The target is a helix-turn-helix transcriptional regulator from Rhodococcus.

Target sequence: MAADNIRMTPAVQAVLTLLLRHPEKEIYGYRVMDALGYSSGKTYRILARLTGANWLVRHDPGVDSVSGKPRVTYSIAPAARTTIKAALADARERERRGSRFRAHGPRLPPSIE

Starting minibinder sequence: SKKEKEEAEAKAMKYQIAAVMDSMIIRIDKAKAEGIDAKDEIKAFGEKEFKKLEKENPKAYKKNKKDPKELMEALEERFNE

Predicted complex (target, then binder):
């Protein structure tokens, strides 16, 4: 019931590619933000969507109430790893096709492949 | 230099703003797991924390002013899940 209906925008692709470098590693959301140079709102919106789709696991090791610094981390959900890799490959293939069509223009018949 | 100090303070403020977002997400997840409607309380917590950060360093906060706005927008999506 949680949708696998993730729109594979360039930003979503970048986040997933980053996390797949070390799929079992837990990473803070702000580290994703820094690594990609995105705003915090954009970063956290993407992380929330991916977590809601069960592509990521959000880890809550506890809030440090003394410092007020939360300890929320994210990692690739093991069950979603194959799905994520397939979605990335499909998105990259669509981008390759779009680049070929742009070079030949939109009027090329689909059968010219 | 004065410029280097201001840049470091703005960067530190960016991380502090993100930490408030993490705290709100933790509270949202806990409320959902417990079946509790805490939307107003969690938003008030976040707004109070952002006001504290603004008071502590208004210049650094102003340089990051879009971040709290974008984070609150992302939270609205999270609350409606």
């Amino acid at each position: 019931m949680a949708a696998d209906n993730i729109r594979m925008t360039p930003a979503v692709q970048a986040v997933l590619t980053l996390l797949l470098r070390h799929p079992e590693k837990e990473i803070y959301g702000y580290r994703v933000m820094d690594a990609l140079g995105y705003s915090s709102g954009k970063t956290y919106r993407i992380l929330a969507r991916l977590t809601g789709a069960n592509w990521l696991v959000r880890h809550d090791p506890g809030v440090d109430s003394v410092s007020g610094k939360p300890r929320v981390t994210y990692s690739i959900a093991p069950a979603a790893r194959t799905t994520i890799k397939a979605a990335l490959a499909d998105a990259r293939e669509r981008e390759r096709r779009g680049s070929r069509f742009r070079a030949h223009g939109p009027r090329l018949p689909p059968s010219i492949e | 230099s004065k410029k280097e100090k201001e840049e470091a303070e703005a960067k530190a403020m960016k991380y502090q703003i993100a930490a408030v977002m993490d705290s709100m997400i933790i509270r949202i997840d806990k409320a959902k797991a417990e079946g509790i409607d805490a939307k107003d309380e969690i938003k008030a917590f976040g707004e109070k924390e952002f006001k504290k950060l603004e008071k502590e360093n208004p210049k650094a906060y102003k340089k990051n002013k879009k971040d709290p706005k974008e984070l609150m927008e992302a939270l609205e999506e999270r609350f409606n899940e």

The structures and the effects of each substitution are inferred from computation, not measured.

The first variant has valine in place of Ile25 and glutamate in place of Asp29, both in the binder's first helix. Ile25 rests against target Tyr44 and Arg58, and Asp29 forms a salt bridge with that arginine. One would expect this variant to bind far more weakly than the parent sequence, which is kept. No reliable complex emerges. The shorter valine may leave a gap, or the longer glutamate may misplace its charge.

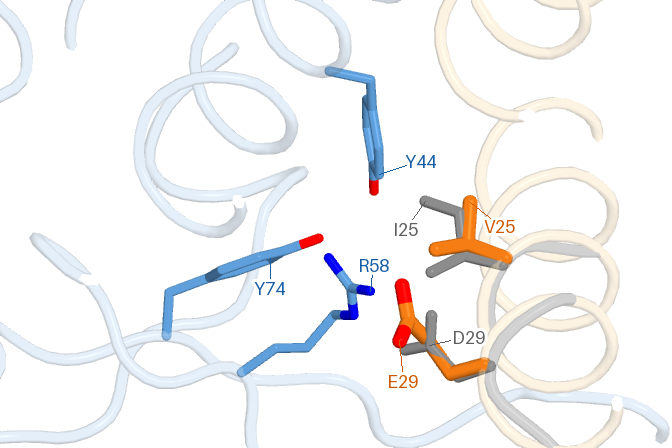
Valine in place of Ile25 and glutamate in place of Asp29, overlaid on the parent's pose, with old side chains gray, new ones orange, and target Tyr44, Arg58 and Tyr74 blue. Throughout, dashed lines are the polar contacts of just the one model drawn; the text goes by what most predictions agree on, which may be fewer bonds.

The binder is altered by serine in place of Ala18, a first-helix residue lying against target Tyr44. Its predicted grip tightens, and this variant becomes the parent sequence. Ser18 only grazes target Tyr30 and Tyr44, so the contacts do not explain the gain, although a small polar group may suit the site.

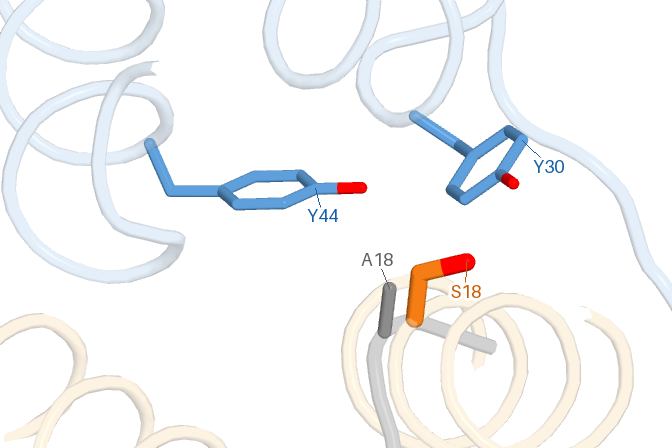
Serine in place of Ala18, with target Tyr30 and Tyr44.

Next comes alanine in place of Asp67, a third-helix residue that touches target Ser40 and hydrogen-bonds to it through both side chain and backbone. By the model's reckoning, this variant is a far weaker binder than the parent sequence, and it is dropped. Ala67 makes no stable contact, binder Glu70 loses its hydrogen bond to target Ser39, and binder Glu73 loses its salt bridge to target Arg45. In this parent, the aspartate seems to help position the helix.

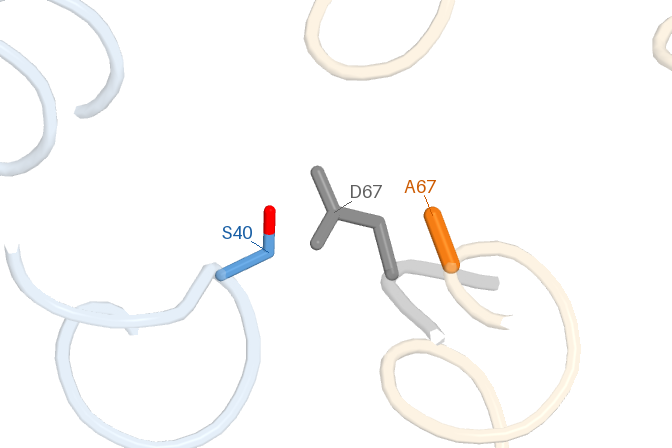
Alanine in place of Asp67, with target Ser40.

Leucine in place of Asp67 exchanges the same partner of target Ser40 for a hydrocarbon of similar size. One would expect much weaker binding, so the parent sequence stands. The binder cannot be placed with confidence, perhaps in part because leucine's side chain cannot accept a hydrogen bond.

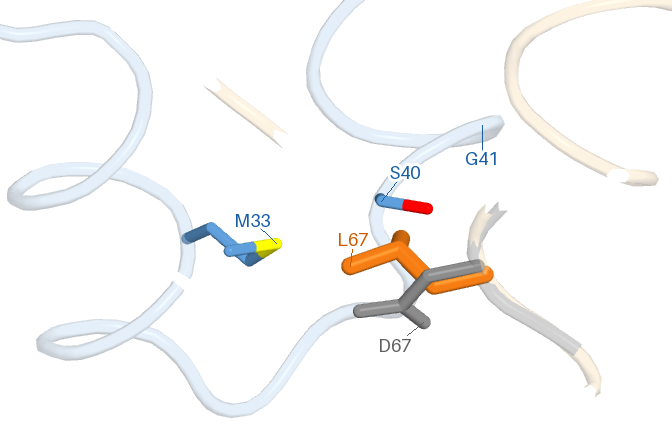
Leucine in place of Asp67, overlaid on the parent's pose near target Met33, Ser40 and Gly41.

The binder now receives valine in place of Ala19, which lies against target Arg71, and threonine in place of Asp67, which bonds to target Ser40. Its modelled grip loosens greatly, and neither substitution is kept. There is no dependable pose. Both new residues branch at the beta carbon, which tends to disfavor helices, and either could be responsible.

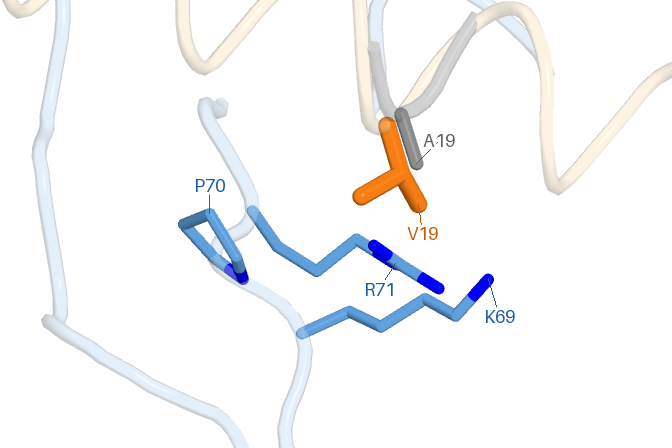
Valine in place of Ala19, overlaid on the parent's pose near target Lys69, Pro70 and Arg71.

Another variant has tyrosine in place of Lys14, which leans on target Met33 from the first helix. The model rates it a far weaker binder than the parent sequence, so lysine stays. No clear binding mode is found; a rigid ring may fit poorly where a flexible chain can adapt.

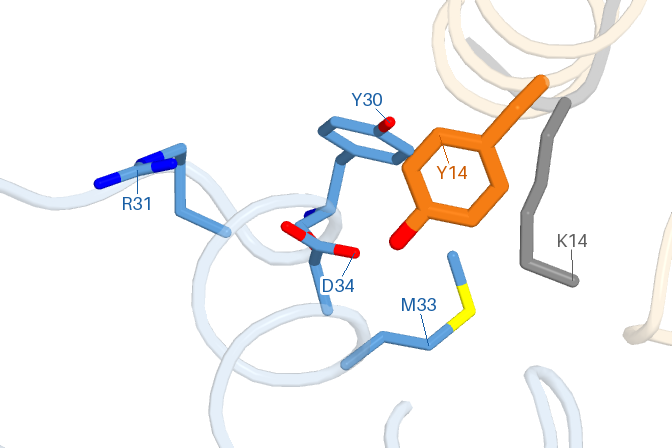
Tyrosine in place of Lys14, overlaid on the parent's pose near target Tyr30, Arg31, Met33 and Asp34.

Tyrosine in place of Ile26 changes a first-helix residue nestled against the target's loop residues Asp60, Pro70 and Val72. One would expect this variant to bind far more weakly, and it is set aside. Its position on the target is uncertain, but the ring is plausibly too large for this patch.

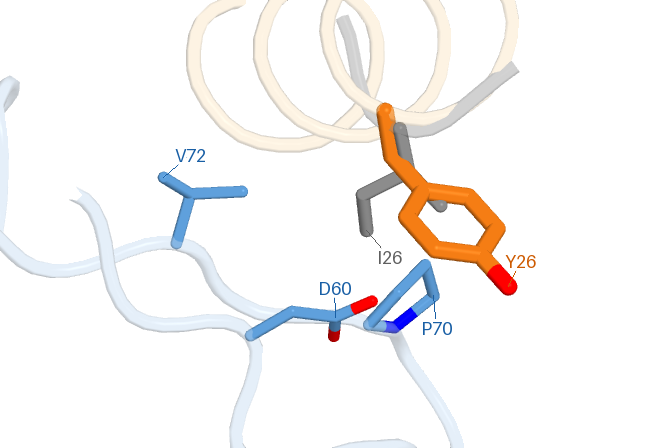
Tyrosine in place of Ile26, overlaid on the parent's pose near target Asp60, Pro70 and Val72.

The binder is altered by isoleucine in place of Ser23 and tyrosine in place of Glu70. Ser23 brushes target Pro70, while binder Glu70 hydrogen-bonds to target Ser39 and the backbone of Gly41. The predicted grip is much loosened, and the parent sequence is retained. Without a trustworthy structure, added bulk and lost hydrogen bonds both remain possible causes.

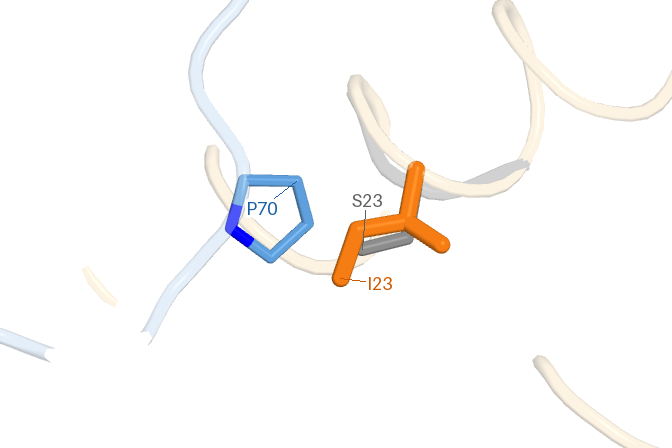
Isoleucine in place of Ser23, overlaid on the parent's pose near target Pro70.

Methionine in place of Arg78 changes a third-helix residue that sits close to target Arg58. By the model's reckoning, this variant is a stronger binder, and it becomes the parent sequence. Met78 settles against target Ala48. The likely benefit is twofold: repulsion between two positive charges disappears, and a nonpolar contact forms.

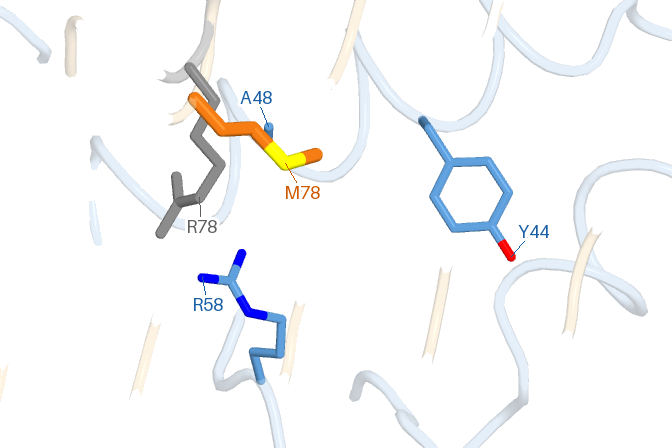
Methionine in place of Arg78, with target Tyr44, Ala48 and Arg58.

The next variant carries leucine in place of Lys14, the neighbor of target Met33. One would expect weaker binding than with the parent sequence, which is kept. Leu14 still touches Met33, while binder Ser18 gains a hydrogen bond to target Tyr44 and binder Asp29 meets target Asp60. These contacts do not account for the loss; lysine's reach or charge may matter.

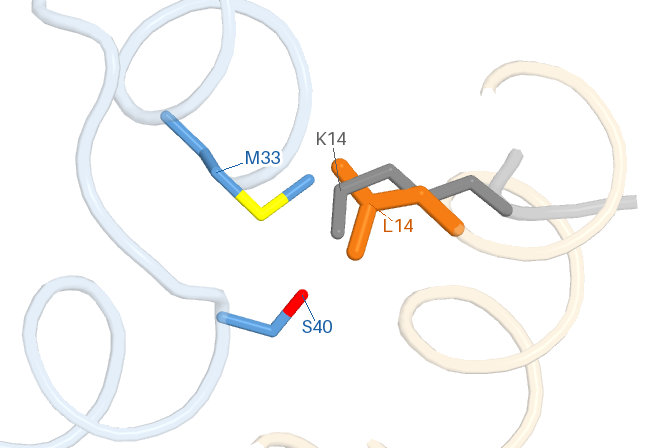
Leucine in place of Lys14, with target Met33 and Ser40.

The binder takes arginine in place of Ile26 and glutamine in place of Glu77. Ile26 contacts target Asp60, Pro70 and Val72, and Glu77, in the third helix, forms a salt bridge with target Arg45. The computed grip loosens sharply, and both substitutions are discarded. No convincing complex results. Arginine, like tyrosine, may be too large at position 26, and neutral glutamine cannot keep the salt bridge, but the effects cannot be separated.

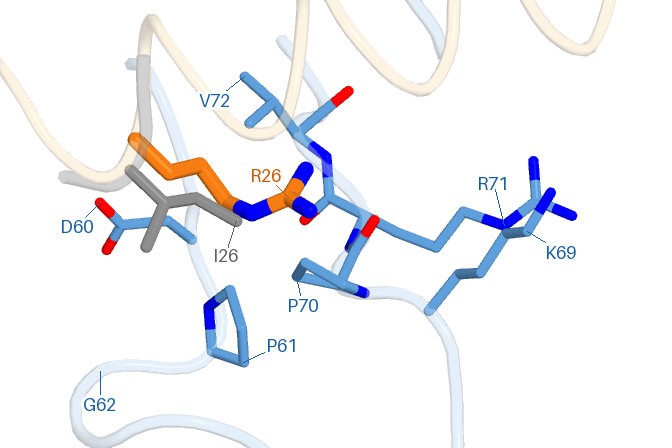
Arginine in place of Ile26, overlaid on the parent's pose near target residues including Asp60, Pro70 and Val72.

Serine in place of Asp67 shortens the side chain that hydrogen-bonds to target Ser40. The model judges this variant a far weaker binder, so the parent sequence is unchanged. Ser67 finds no lasting partner, and binder Leu71 loses contact with target Ser40 and Tyr44, although the backbone of binder Ser18 gains a hydrogen bond to Tyr44. The third helix may have shifted.

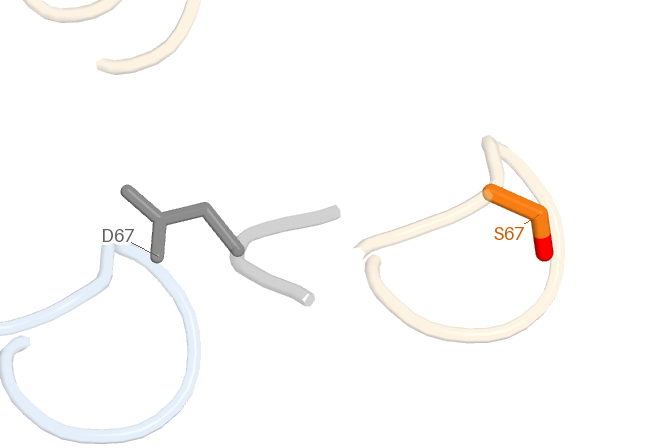
Serine in place of Asp67, with the parent overlaid on the variant's pose and no target residue near enough to draw.

Another variant combines aspartate in place of Ala19, which now skims target Lys69, with isoleucine in place of Asp67, the partner of target Ser40. One would expect far weaker binding, and neither is adopted. Asp19 contacts target Lys69 and forms a salt bridge with Arg71, while Ile67 scarcely reaches Ser40. Binder Tyr15 loses contact with target Arg71, and binder Asp22 loses its hydrogen bond to target Tyr44. A new salt bridge apparently need not repay disruption elsewhere.

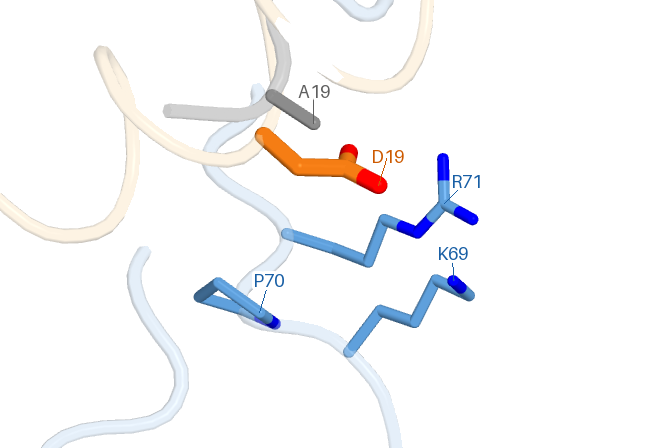
Aspartate in place of Ala19, with target Lys69, Pro70 and Arg71.

The binder is altered by alanine in place of Asp67 and glutamine in place of Glu81. Asp67 bonds to target Ser40, and Glu81, at the chain's end, lightly touches target Ala48 and Arg49. The predicted grip tightens, and both substitutions enter the parent sequence. Ala67 only grazes Ser40, while Gln81 hydrogen-bonds to the backbone of Ala48, plausibly because an amide can donate a bond that a carboxylate cannot. Alanine at 67 fared badly earlier, so its effect appears to depend on context. That context now includes both Met78 and Gln81, and no variant isolates the glutamine.

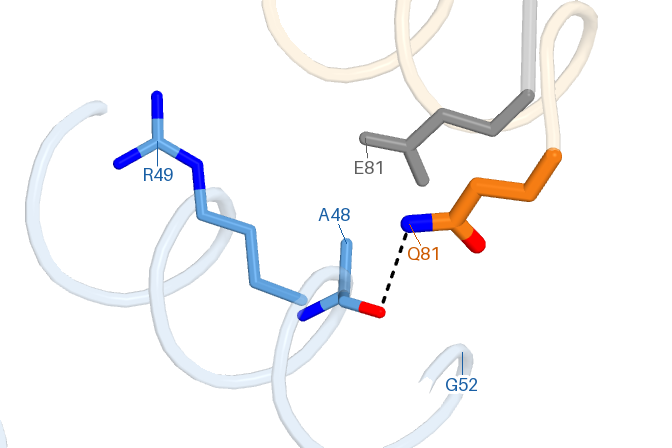
Glutamine in place of Glu81, with target Ala48, Arg49 and Gly52.

Glycine in place of Ala19 removes a methyl group from a residue that, in this parent, rests on target Arg71. By the model's reckoning, the variant is about as good a binder as the parent sequence, which is retained. Gly19 makes only glancing contact with target Pro70 and Arg71, suggesting that the methyl contributes little.

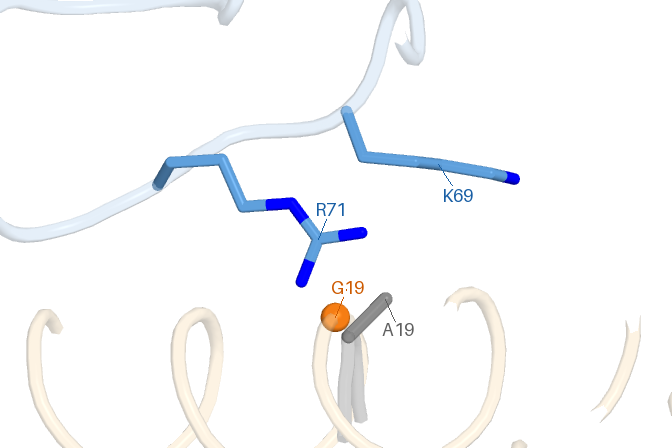
Glycine in place of Ala19, with target Lys69 and Arg71.

Aspartate in place of Glu70 shortens a binder residue now in light contact with target Ser39, Gly41 and Arg45. One would expect this variant to bind about as tightly as the parent sequence, and glutamate stays. Asp70 brushes Gly41 and Arg45. With the charge preserved and the contacts slight, length probably matters little.

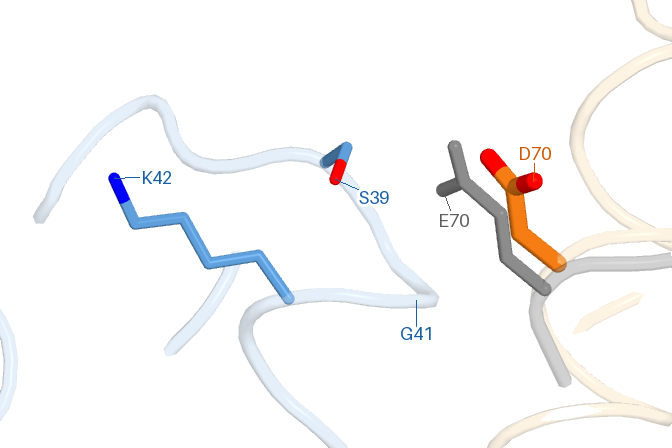
Aspartate in place of Glu70, with target Ser39, Gly41 and Lys42.

The binder receives phenylalanine in place of Ser18 and leucine in place of Ala67. Ser18 now lies against target Tyr44 and hydrogen-bonds to Arg71, while Ala67 skims target Ser40. The modelled grip is greatly loosened, and the variant is dropped. Phe18 contacts target Tyr30, Met33, Ser40 and Tyr44, and Leu67 hardly meets Ser40. Binder Glu70 gains a hydrogen bond to target Ser40, and binder Gln81 presses on target Ala48. However, binder Lys14 leaves target Met33, and binder Asp22 loses both its packing and its hydrogen bond with target Tyr44. The ring may be displacing its neighbors, though the leucine could share the blame.

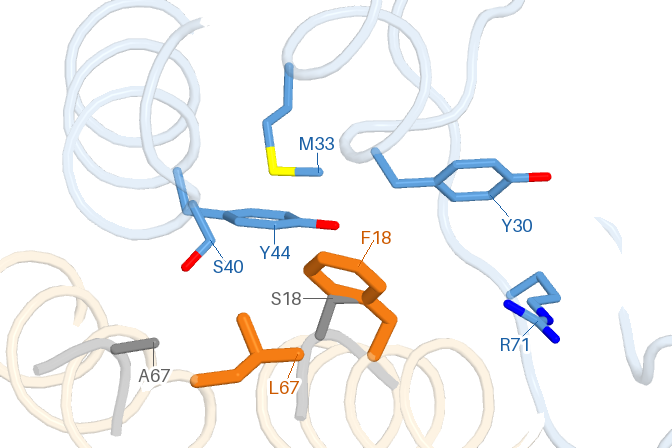
Phenylalanine in place of Ser18 and leucine in place of Ala67, with target Tyr30, Met33, Ser40, Tyr44 and Arg71.

The best design carries Ser18, Ala67, Met78 and Gln81. It has a confidently modelled interface and is predicted to bind far better than the starting sequence.

Final sequence: SKKEKEEAEAKAMKYQISAVMDSMIIRIDKAKAEGIDAKDEIKAFGEKEFKKLEKENPKAYKKNKKAPKELMEALEEMFNQ

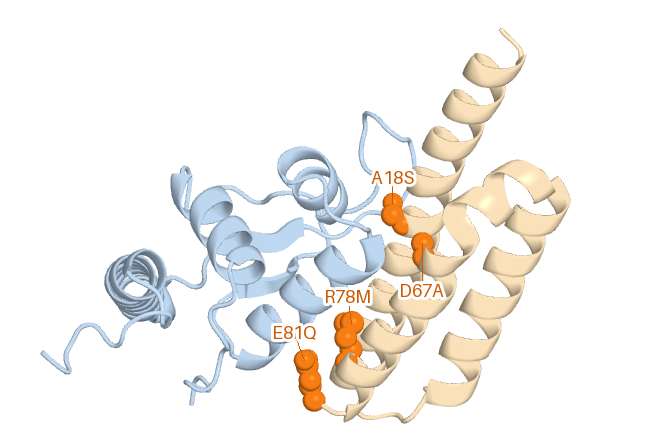
The final complex, with the target pale blue, the binder pale orange and the substituted side chains as orange spheres.

The predictions favor a binder that presents two helices around target Tyr44. On the first, Ser18, Met21, Asp22 and Ile25 gather at that ring, and Asp22 hydrogen-bonds to it while pairing with target Arg71. Binder Lys14 and Tyr15 cover target Met33, with Tyr15 also bonding to target Asp34. An aliphatic Ile26 fits against target Pro70 and Val72, and an acidic Asp29 meets target Arg58. Small residues are favored at binder positions 18 and 19: serine at the former, alanine or glycine at the latter.

On the third helix, the predictions favor nonpolar Leu71 against target Tyr44, acidic Glu73 and Glu77 facing the target's Arg45 and Arg49 patch, and Met78 against target Ala48. Position 67 is sensitive, and the only favorable replacement for aspartate is alanine accompanied by Met78 and Gln81. The predictions disfavor arginine at binder position 78, tyrosine or leucine at 14, and tyrosine at 26. Less certainly, because the evidence comes from paired substitutions, they also argue against bulk at 18, arginine at 26 and the loss of negative charge at 77.